# Design notebook: a 75-residue minibinder against a zinc-binding domain-containing protein

The target is a zinc-binding domain-containing protein from Gammaproteobacteria. Every structure and every binding effect described here was computed from predicted models; none was measured in a laboratory.

Target sequence: MSEKEPNKIKADKELWPEAMKASHDFHNPLYDYYYDIQYVCRKCKKTAIWSAEQQKYESEVLKKSYYGKVLCELCYKAYNLLKARIREYERLWLRETESSKSQAEYIASWLADIQEFKKYTDKYNQSMEHKLRRLLDANQ

Starting binder sequence: SKLKRAKKLRRQLRFKRQAAAYIAKQPPDDEELARLLRQDLARTKLMVRQAAVAAKAAGFPDVDVQKWEDGGDVD

This is the structural model for those sequences.
């Protein structure tokens, strides 16, 4: 009844990605087990758990190398949808005529989505943000 | 490239700091695990520093060696 052990799952390191098998961690007893990892989502600030089971699956089945968790699952899905929408603005930018590029609704929508995107990541196109602000001001 | 390696190691350091903080709170009787975590963090910080120095020497001046070694969250 008083036994409290952290959730842990033995690693099958032979199933690791080749880069991980070549690393120092392959022989490090610290990594003989996966442990539940608690982190705070950058966007929603809620506590999330990256379970030992999911870590084993991602490393041994999906062959994913090391990565940190920054967003919870829900916010990660939202981030990818928003990222896809921003990529679509950029694609249209390359194909649009000059009059389309100056259209205020398009510019305002893109700029608004960049502001939301900044809540998920600090890897955003700052140069484009500045261009869009100048264009929006000129169209007012 | 040297910048990509440095960025990968930086993300690994963030992950290992998150794991170490959580594990240190959960297994109160496992002092060897705590020691291994501290040693692994120290080694990983050194690897990040070395990779950041190499990337900066290779012509990526935006690399901040001290900030990256300290493990600040910039992503």
């Amino acid at each position: 009844m008083s036994e409290k052990e952290p959730n842990k799952i033995k690693a099958d390191k032979e199933l690791w990605p080749e880069a991980m098998k070549a690393s120092h961690d392959f022989h490090n007893p610290l990594y003989d087990y996966y442990y539940d990892i608690q982190y705070v989502c950058r966007k929603c600030k809620k506590t999330a758990i990256w379970s030992a089971e999911q870590q084993k699956y991602e490393s041994e089945v999906l062959k994913k190398s090391y990565y940190g968790k920054v967003l919870c699952e829900l916010c990660y899905k939202a981030y990818n949808l928003l990222k896809a929408r921003i990529r679509e603005y950029e694609r249209l930018w390359l194909r649009e005529t000059e009059s389309s590029k100056s259209q205020a609704e398009y510019i305002a929508s893109w700029l608004a989505d960049i502001q939301e995107f900044k809540k998920y990541t600090d890897k955003y196109n700052q140069s484009m943000e500045h261009k869009l602000r100048r264009l929006l001001d000129a169209n007012q | 490239s040297k910048l990509k390696r440095a960025k990968k190691l930086r993300r690994q350091l963030r992950f290992k700091r998150q794991a170490a903080a959580y594990i240190a709170k959960q297994p109160p009787d496992d002092e060897e695990l705590a020691r291994l975590l501290r040693q692994d963090l120290a080694r990983t910080k050194l690897m990040v520093r070395q990779a950041a120095v190499a990337a900066k020497a290779a012509g990526f001046p935006d690399v901040d060696v001290q900030k990256w070694e300290d493990g600040g969250d910039v992503d």

## Y22N and P27E

The starting design was the first baseline. Two replacements were made in it together. Y22, on the binder's helix 1, packed against the target's D36, I37 and Q38. P27, in the loop after that helix, only grazed the target's P6. The variant put a small polar amide at 22 and a negatively charged side chain at 27.

The pair was predicted to impair binding severely, and the baseline was kept. The model gave no reliable placement for the variant, so its new contacts cannot be read. A likely reason is that asparagine offers far less surface than tyrosine for packing on I37, though P27E may have contributed.

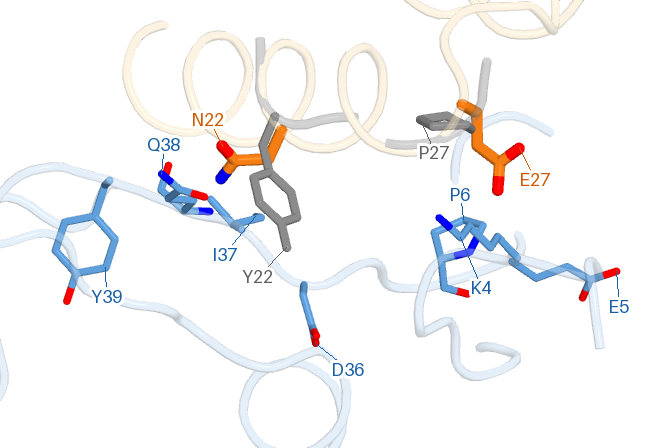
Close-up of Y22N and P27E laid onto the earlier design's pose, with the old side chains in gray, the new ones in orange and target residues including P6, D36, I37 and Q38 in blue. The close-ups each come from a single predicted structure, whose polar contacts are dashed; the text follows the consensus of the predictions, so the two can differ.

## A19I

A19 sits on the binder's helix 1, where its small side chain packed on the target's I37. This single replacement kept the position nonpolar but made it bulkier.

In silico the variant performed about as well as the baseline, which stayed unchanged. I19 made only light contact with the target's Y31 and I37. Around it, binder residues R14, K16 and Q18 gained packing on V70, Y31 and G68, while F15 lost I37, I23 lost Y35, and K16 lost its hydrogen bond to Y31. The likely reason for the level result is that these gains and losses roughly offset each other.

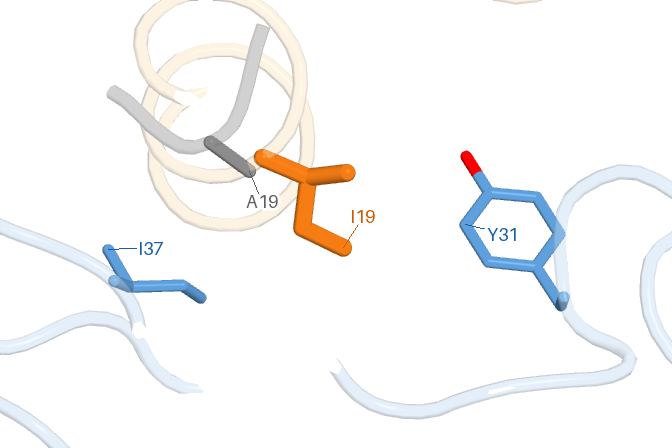
Close-up of A19I beside the target's Y31 and I37.

## R14V and K16A

Both positions lie on the binder's helix 1. R14 had no steady contact with the target. K16 formed a salt bridge with the target's D25 and a hydrogen bond to its Y31. The variant replaced both basic side chains with small nonpolar ones.

It underperformed the baseline in silico by a wide margin and was not carried forward. No dependable pose emerged. The loss may reflect alanine's inability to form either polar contact made by K16, but R14V was changed at the same time, so the effect cannot be assigned to one position.

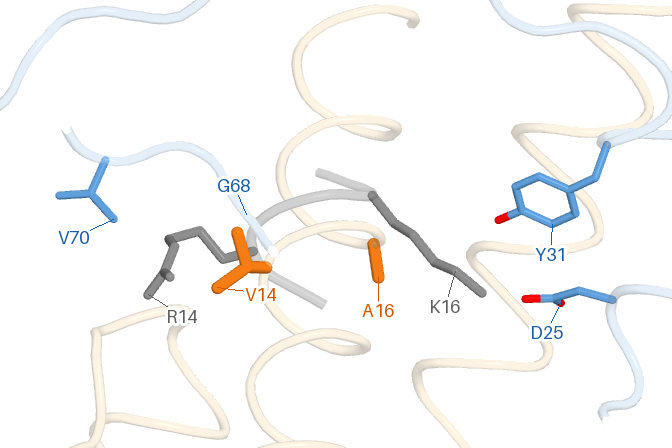
Close-up of R14V and K16A laid onto the earlier design's pose, near the target's D25, Y31, G68 and V70.

## Q26W and D75Q

Q26, near the end of the binder's helix 1, packed on the target's P6. D75, the binder's last residue, lightly touched the target's D122. The variant placed a large aromatic side chain at 26 and a neutral amide at 75.

This pair was predicted to improve binding, so W26 and Q75 both entered the new baseline. W26 itself touched the target's E5 and N7 only lightly, and Q75 had no steady contact. Elsewhere, binder residues F15, Q18 and R43 gained contacts with K69, Y39 and H24, the last a hydrogen bond. Removing a negative charge near D122 may have helped, but the contacts do not show which replacement mattered.

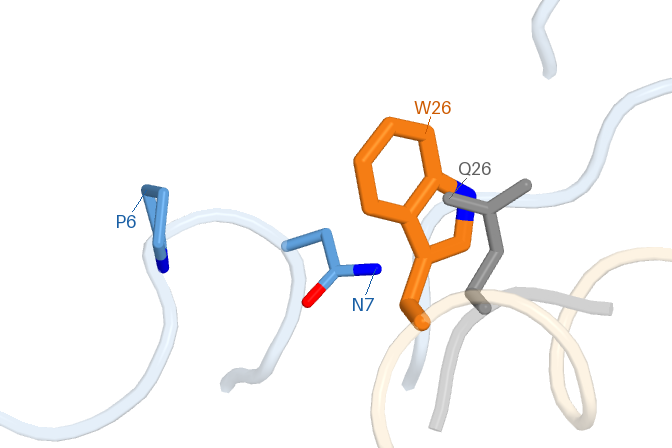
Close-up of Q26W near the target's P6 and N7.

## R11A and I23V

R11, on the binder's helix 1, lay close to the target's K123, which carries the same charge. I23, further along that helix, packed on the target's Y35. One replacement removed a charge, and the other trimmed a nonpolar side chain.

The variant was expected to hurt binding badly, and the baseline stood. Its pose could not be trusted. Relieving the like-charge pairing at 11 did not bring a net gain; the shorter side chain at 23 may have weakened packing on Y35, but the two effects were not separated.

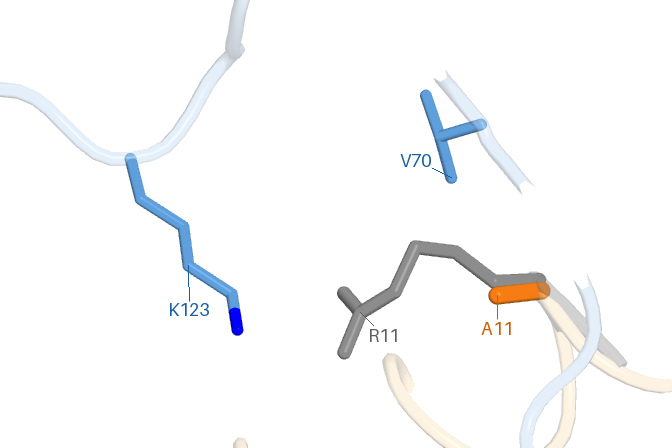
Close-up of R11A laid onto the earlier design's pose, near the target's V70 and K123.

## L36R and L37F

These neighbors sit on the binder's helix 2. L36 packed on the target's P29 and L30, and L37 also packed on L30. The variant introduced a positive charge at 36 and an aromatic ring at 37.

Binding was predicted to be worse, and neither replacement was kept. The binder shifted in its modelled pose. R36 retained L30 but lost P29, while F37 reached L30, Y31 and Y35. R11 and R14 gained packing on Y67 and G68, and K16 regained a salt bridge with D25, but F15 lost Y39, G68 and K69. One plausible cause is the poor match between a charged side chain at 36 and a nonpolar patch, although F37 could also have driven the shift.

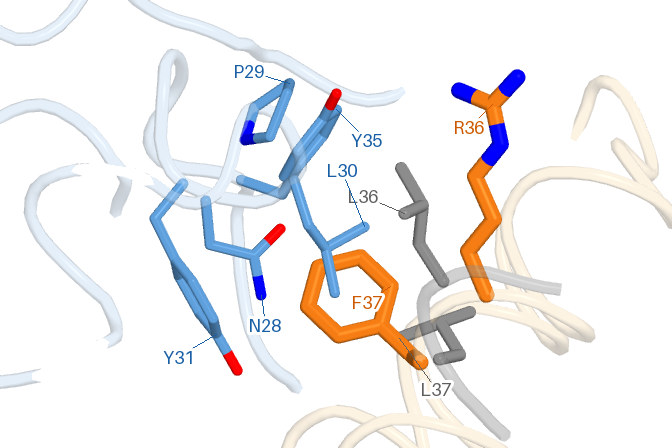
Close-up of L36R and L37F near the target's N28, P29, L30, Y31 and Y35.

## K16R

In this baseline, the binder's K16 made a hydrogen bond to the target's Y31. The single replacement kept the positive charge but used a larger side chain.

The variant fell far behind the baseline in silico, and K16 remained. There was no reliable pose to interpret. Since both side chains are positively charged, charge alone does not explain the result, and the contacts offer no further answer.

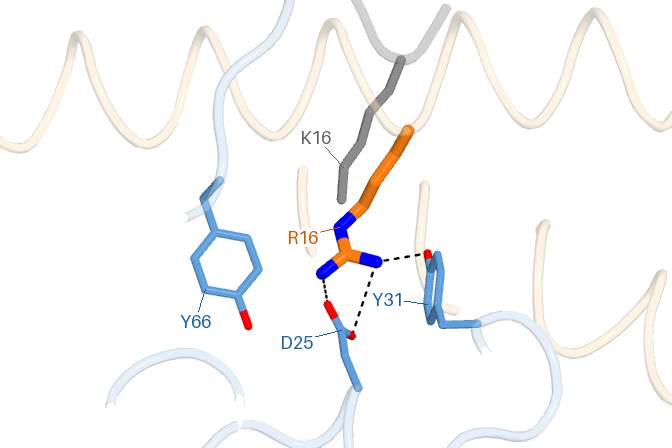
Close-up of K16R near the target's D25, Y31 and Y66.

## Q18L and Y22L

Q18, on the binder's helix 1, packed on the target's Y39, and its side chain hydrogen-bonded to the backbone of the target's V40. Y22 still packed on D36, I37 and Q38. Leucine replaced both, leaving two nonpolar, non-aromatic side chains.

Predicted binding suffered heavily, and the baseline was unchanged. The variant had no well-defined placement. Losing the aromatic ring at 22 is a possible cause, but the simultaneous change at 18 prevents a firm assignment.

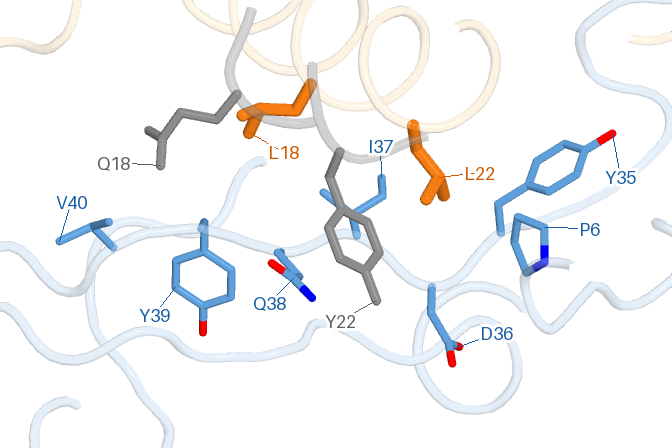
Close-up of Q18L and Y22L near the target's D36, I37, Q38, Y39 and V40.

## Q18I

Here Q18 was replaced alone. The same two contacts were at stake: packing on the target's Y39 and the hydrogen bond to the backbone of V40.

This replacement was predicted to improve binding, and I18 joined W26 and Q75 in the baseline. I18 kept the packing on Y39 but gave up the hydrogen bond. Nearby, binder residues F15 and K16 gained packing on Y67, and Y22 gained P6. A nonpolar side chain probably suits the face of Y39 well enough to offset the lost polar contact.

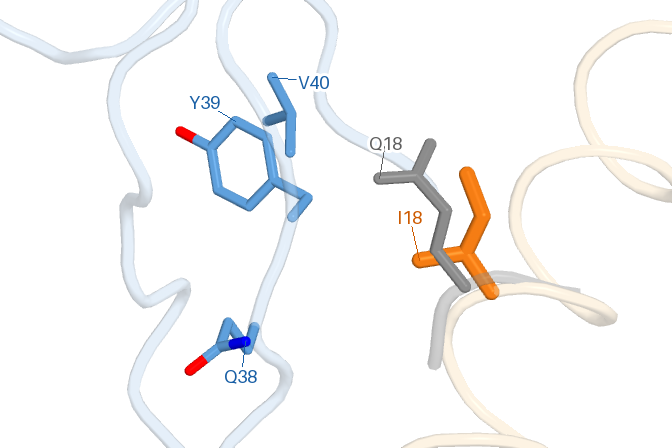
Close-up of Q18I near the target's Q38, Y39 and V40.

## L36V and R43H

Both residues are on the binder's helix 2. L36 packed on the target's P29 and L30. R43 packed on and hydrogen-bonded to H24, and formed a salt bridge with D25. The variant shortened the nonpolar side chain and exchanged arginine for histidine.

It was predicted to bind much more weakly than the baseline and was dropped. Its contacts could not be read with confidence. Valine has less surface to cover P29 and L30, and histidine is less reliably charged opposite D25; either could have contributed.

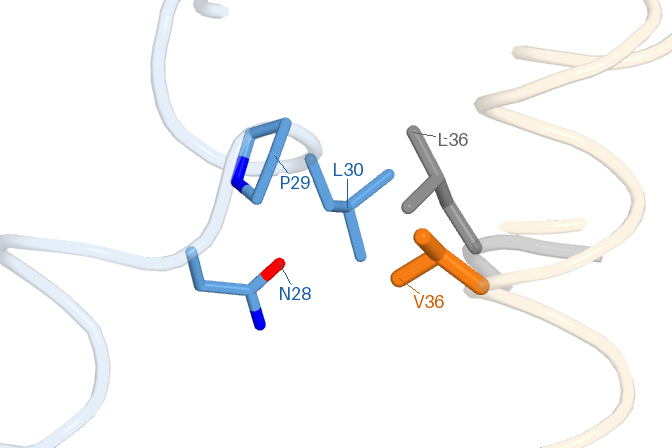
Close-up of L36V laid onto the earlier design's pose, near the target's N28, P29 and L30.

## F15L and R43V

The binder's F15, on helix 1, packed against six target residues: I37, Y39, W50, Y67, G68 and K69. R43 held its contacts with H24 and D25. The replacements removed an aromatic ring at 15 and a positive charge at 43.

In silico this variant underperformed severely, leaving the baseline in place. No usable pose was obtained. Leucine probably could not fill the broad pocket occupied by phenylalanine, but the lost charge at 43 is an equally open explanation.

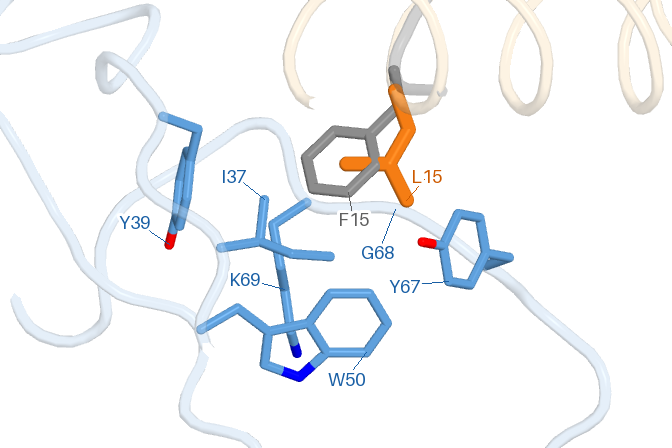
Close-up of F15L laid onto the earlier design's pose, near the target's I37, Y39, W50, Y67, G68 and K69.

## I23L and D40Y

I23 packed on the target's Y35. D40, on the binder's helix 2, hydrogen-bonded to N28 and Y31 and packed on L30 and Y31, despite lying close to the like-charged D25. The variant reshaped a nonpolar side chain and replaced an acidic one with a bulky aromatic.

The pair was expected to hurt binding strongly, and neither replacement advanced. The predicted placement was unreliable. Tyrosine's bulk may have disturbed the compact polar site around D40, though I23L was not tested separately.

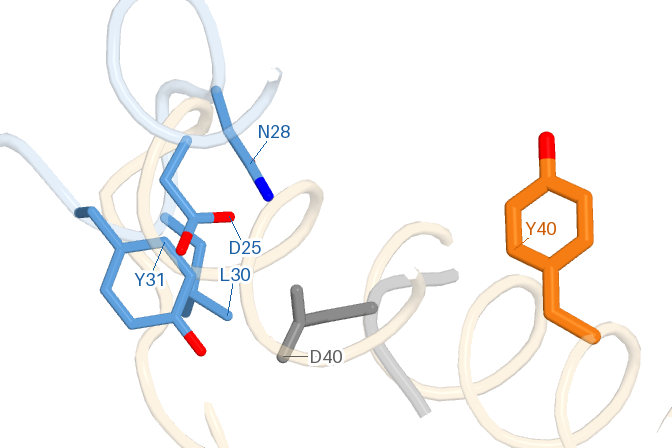
Close-up of D40Y laid onto the earlier design's pose, near the target's D25, N28, L30 and Y31.

## Y22H and I23V

These adjacent residues lie on the binder's helix 1. Y22 now packed on the target's P6, D36, I37 and Q38, and I23 packed on Y35. Histidine replaced the larger ring, and valine shortened its neighbor.

Predicted binding dropped far below the baseline, which was retained. The model did not settle on a credible interface. Histidine is smaller and more polar than tyrosine, which may suit this partly nonpolar surface less well, but I23V shares the uncertainty.

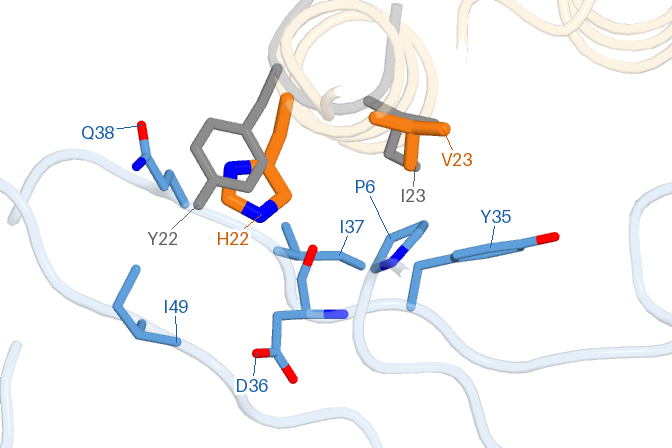
Close-up of Y22H and I23V near the target's P6, Y35, D36, I37 and Q38.

## F15H and Q75N

F15 still packed on the same six target residues. Q75, at the binder's end, lightly touched the target's R42 and D122. The variant put a more polar ring at 15 and a slightly shorter amide at 75.

It was predicted to impair binding greatly, so F15 and Q75 stayed. Again, the pose was too uncertain to describe. The polarity of histidine is a plausible problem among the aromatic residues around F15, although the paired replacement leaves some doubt.

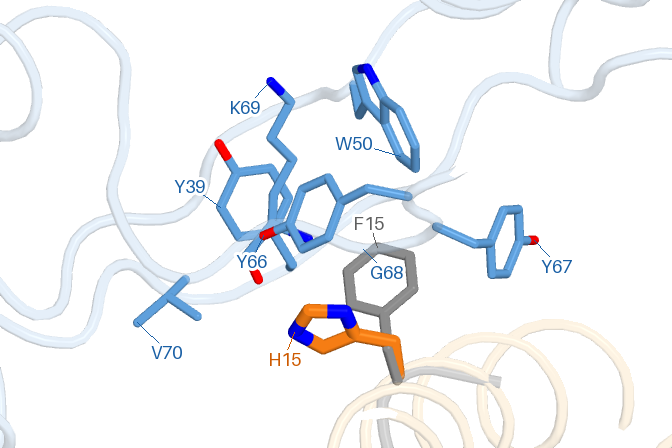
Close-up of F15H laid onto the earlier design's pose, near the target's Y39, W50, Y67, G68 and K69.

## F15M and I23L

This variant replaced F15 with a flexible, nonpolar side chain and I23 with its isomer leucine. Before the change, F15 covered its six-residue patch and I23 packed on Y35.

The result was a large predicted loss, and the baseline did not change. This time the contacts were readable: M15 packed only on W50, while L23 kept Y35. Q12 gained packing on Y66, and K16 gained a salt bridge with D25 but lost Y67. The shrunken contact patch at 15 is the likeliest reason, as methionine lacks phenylalanine's aromatic ring.

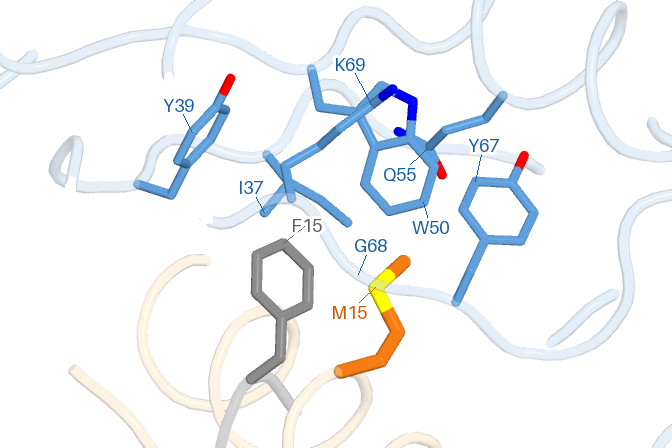
Close-up of F15M near the target's I37, Y39, W50, Y67, G68 and K69.

## K16R and P27Y

Arginine was placed at 16 again, now in a baseline containing I18 and together with a change in the loop. K16 hydrogen-bonded to the target's Y31 and packed on Y67. P27 had no steady target contact.

The pair outperformed the baseline in silico, and R16 and Y27 were both carried forward. R16 formed a salt bridge with D25 and kept its hydrogen bond to Y31, now packing there too. Y27 hydrogen-bonded to E5 and packed on E5 and Y35. K8 and Q12 gained Y67, I23 gained I37, and F15 lost Y67. The new contacts at both positions may have helped, but their contributions were not isolated.

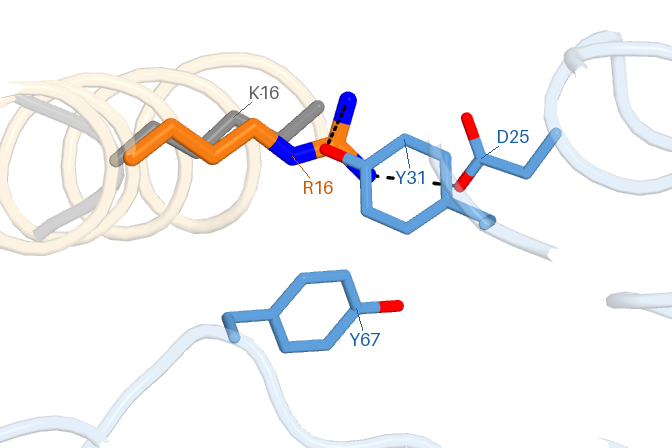
Close-up of K16R near the target's D25, Y31 and Y67.

## R16D and R43K

R16 held its salt bridge with D25 and its contacts with Y31. In this baseline, R43 packed on H24. The variant reversed the charge at 16 and kept it at 43.

Binding was predicted to be far weaker, and the baseline survived intact. No trustworthy pose resulted. An acidic side chain at 16 would face the like-charged D25, a probable source of repulsion, though R43K may also have played a part.

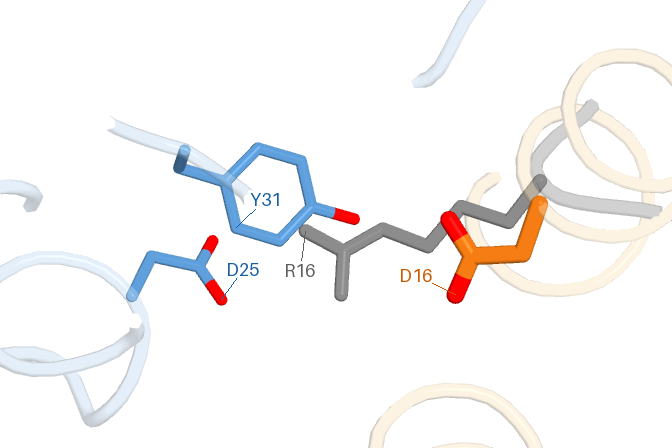
Close-up of R16D laid onto the earlier design's pose, near the target's D25 and Y31.

## R16K and L33I

The final variant returned lysine to 16, where R16 contacted D25 and Y31. It also changed L33, on the binder's helix 2, which lightly touched the target's L30 and Y35.

It underperformed the baseline in silico, so R16 and L33 were kept. K16 hydrogen-bonded to Y31 and packed on Y67, but made no salt bridge with D25. I33 packed on Y35, while Q12 lost Y67 and Y27 lost its packing on E5. The missing salt bridge is a reasonable explanation, but L33I cannot be excluded.

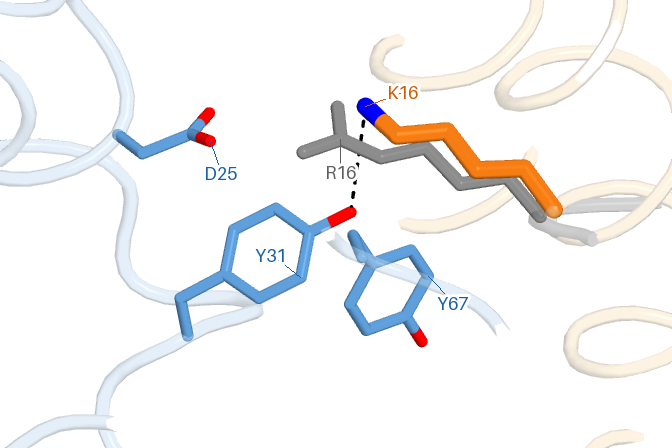
Close-up of R16K near the target's D25, Y31 and Y67.

## The best design

The best design overall was the baseline left after the last variant. It carries K16R, Q18I, Q26W, P27Y and D75Q, and is predicted to improve binding by a wide margin over the starting design. Its modelled interface is confident.

Final binder sequence: SKLKRAKKLRRQLRFRRIAAAYIAKWYPDDEELARLLRQDLARTKLMVRQAAVAAKAAGFPDVDVQKWEDGGDVQ

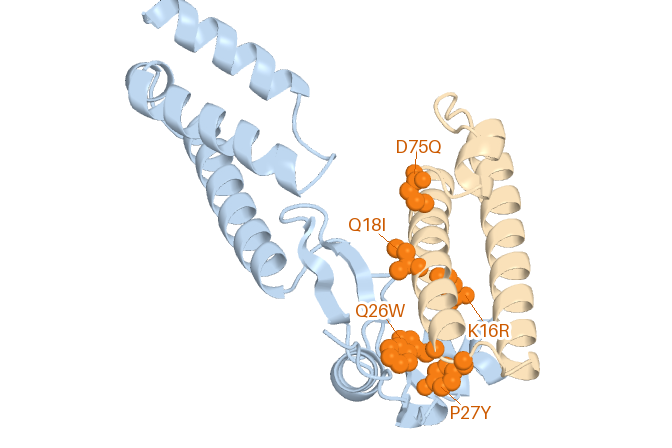
The whole final complex, with the target in pale blue, the binder in pale orange and the side chains that differ from the start shown as orange spheres.

## What this target wants from a binder

The predictions favor a binder whose helix 1 carries a large aromatic side chain at 15, set against the target's I37, Y39, W50, G68 and K69. Leucine, histidine and methionine there all accompanied large predicted losses. Position 22 also appears to want tyrosine, since asparagine, leucine and histidine fared badly. Every one of those variants included a second replacement, so the evidence is consistent rather than isolated.

At 18, isoleucine against Y39 was favored over glutamine in a direct test. At 19, alanine and isoleucine were nearly interchangeable. Isoleucine is the safer choice at 23, where valine and leucine appeared only in losing pairs.

Position 16 favors a positive charge near D25 and Y31, and an acidic residue there is best avoided. The choice between arginine and lysine depended on context: arginine lost when introduced alone, but was part of a winning pair with Y27 after I18 was in place. Tyrosine at 27 and tryptophan at 26 give the final model added contact around the target's E5 and P6, though each arrived with another replacement.

On helix 2, the predictions favor leucine at 36 and 37 over the nonpolar P29 and L30 patch, aspartate at 40 near N28 and Y31, and arginine at 43 beside H24. Changes to these residues were tested only in pairs, so they call for caution rather than firm rules. The broad lesson is to preserve aromatic and nonpolar packing along helix 1, match the charge of D25, and test paired replacements separately before crediting either one.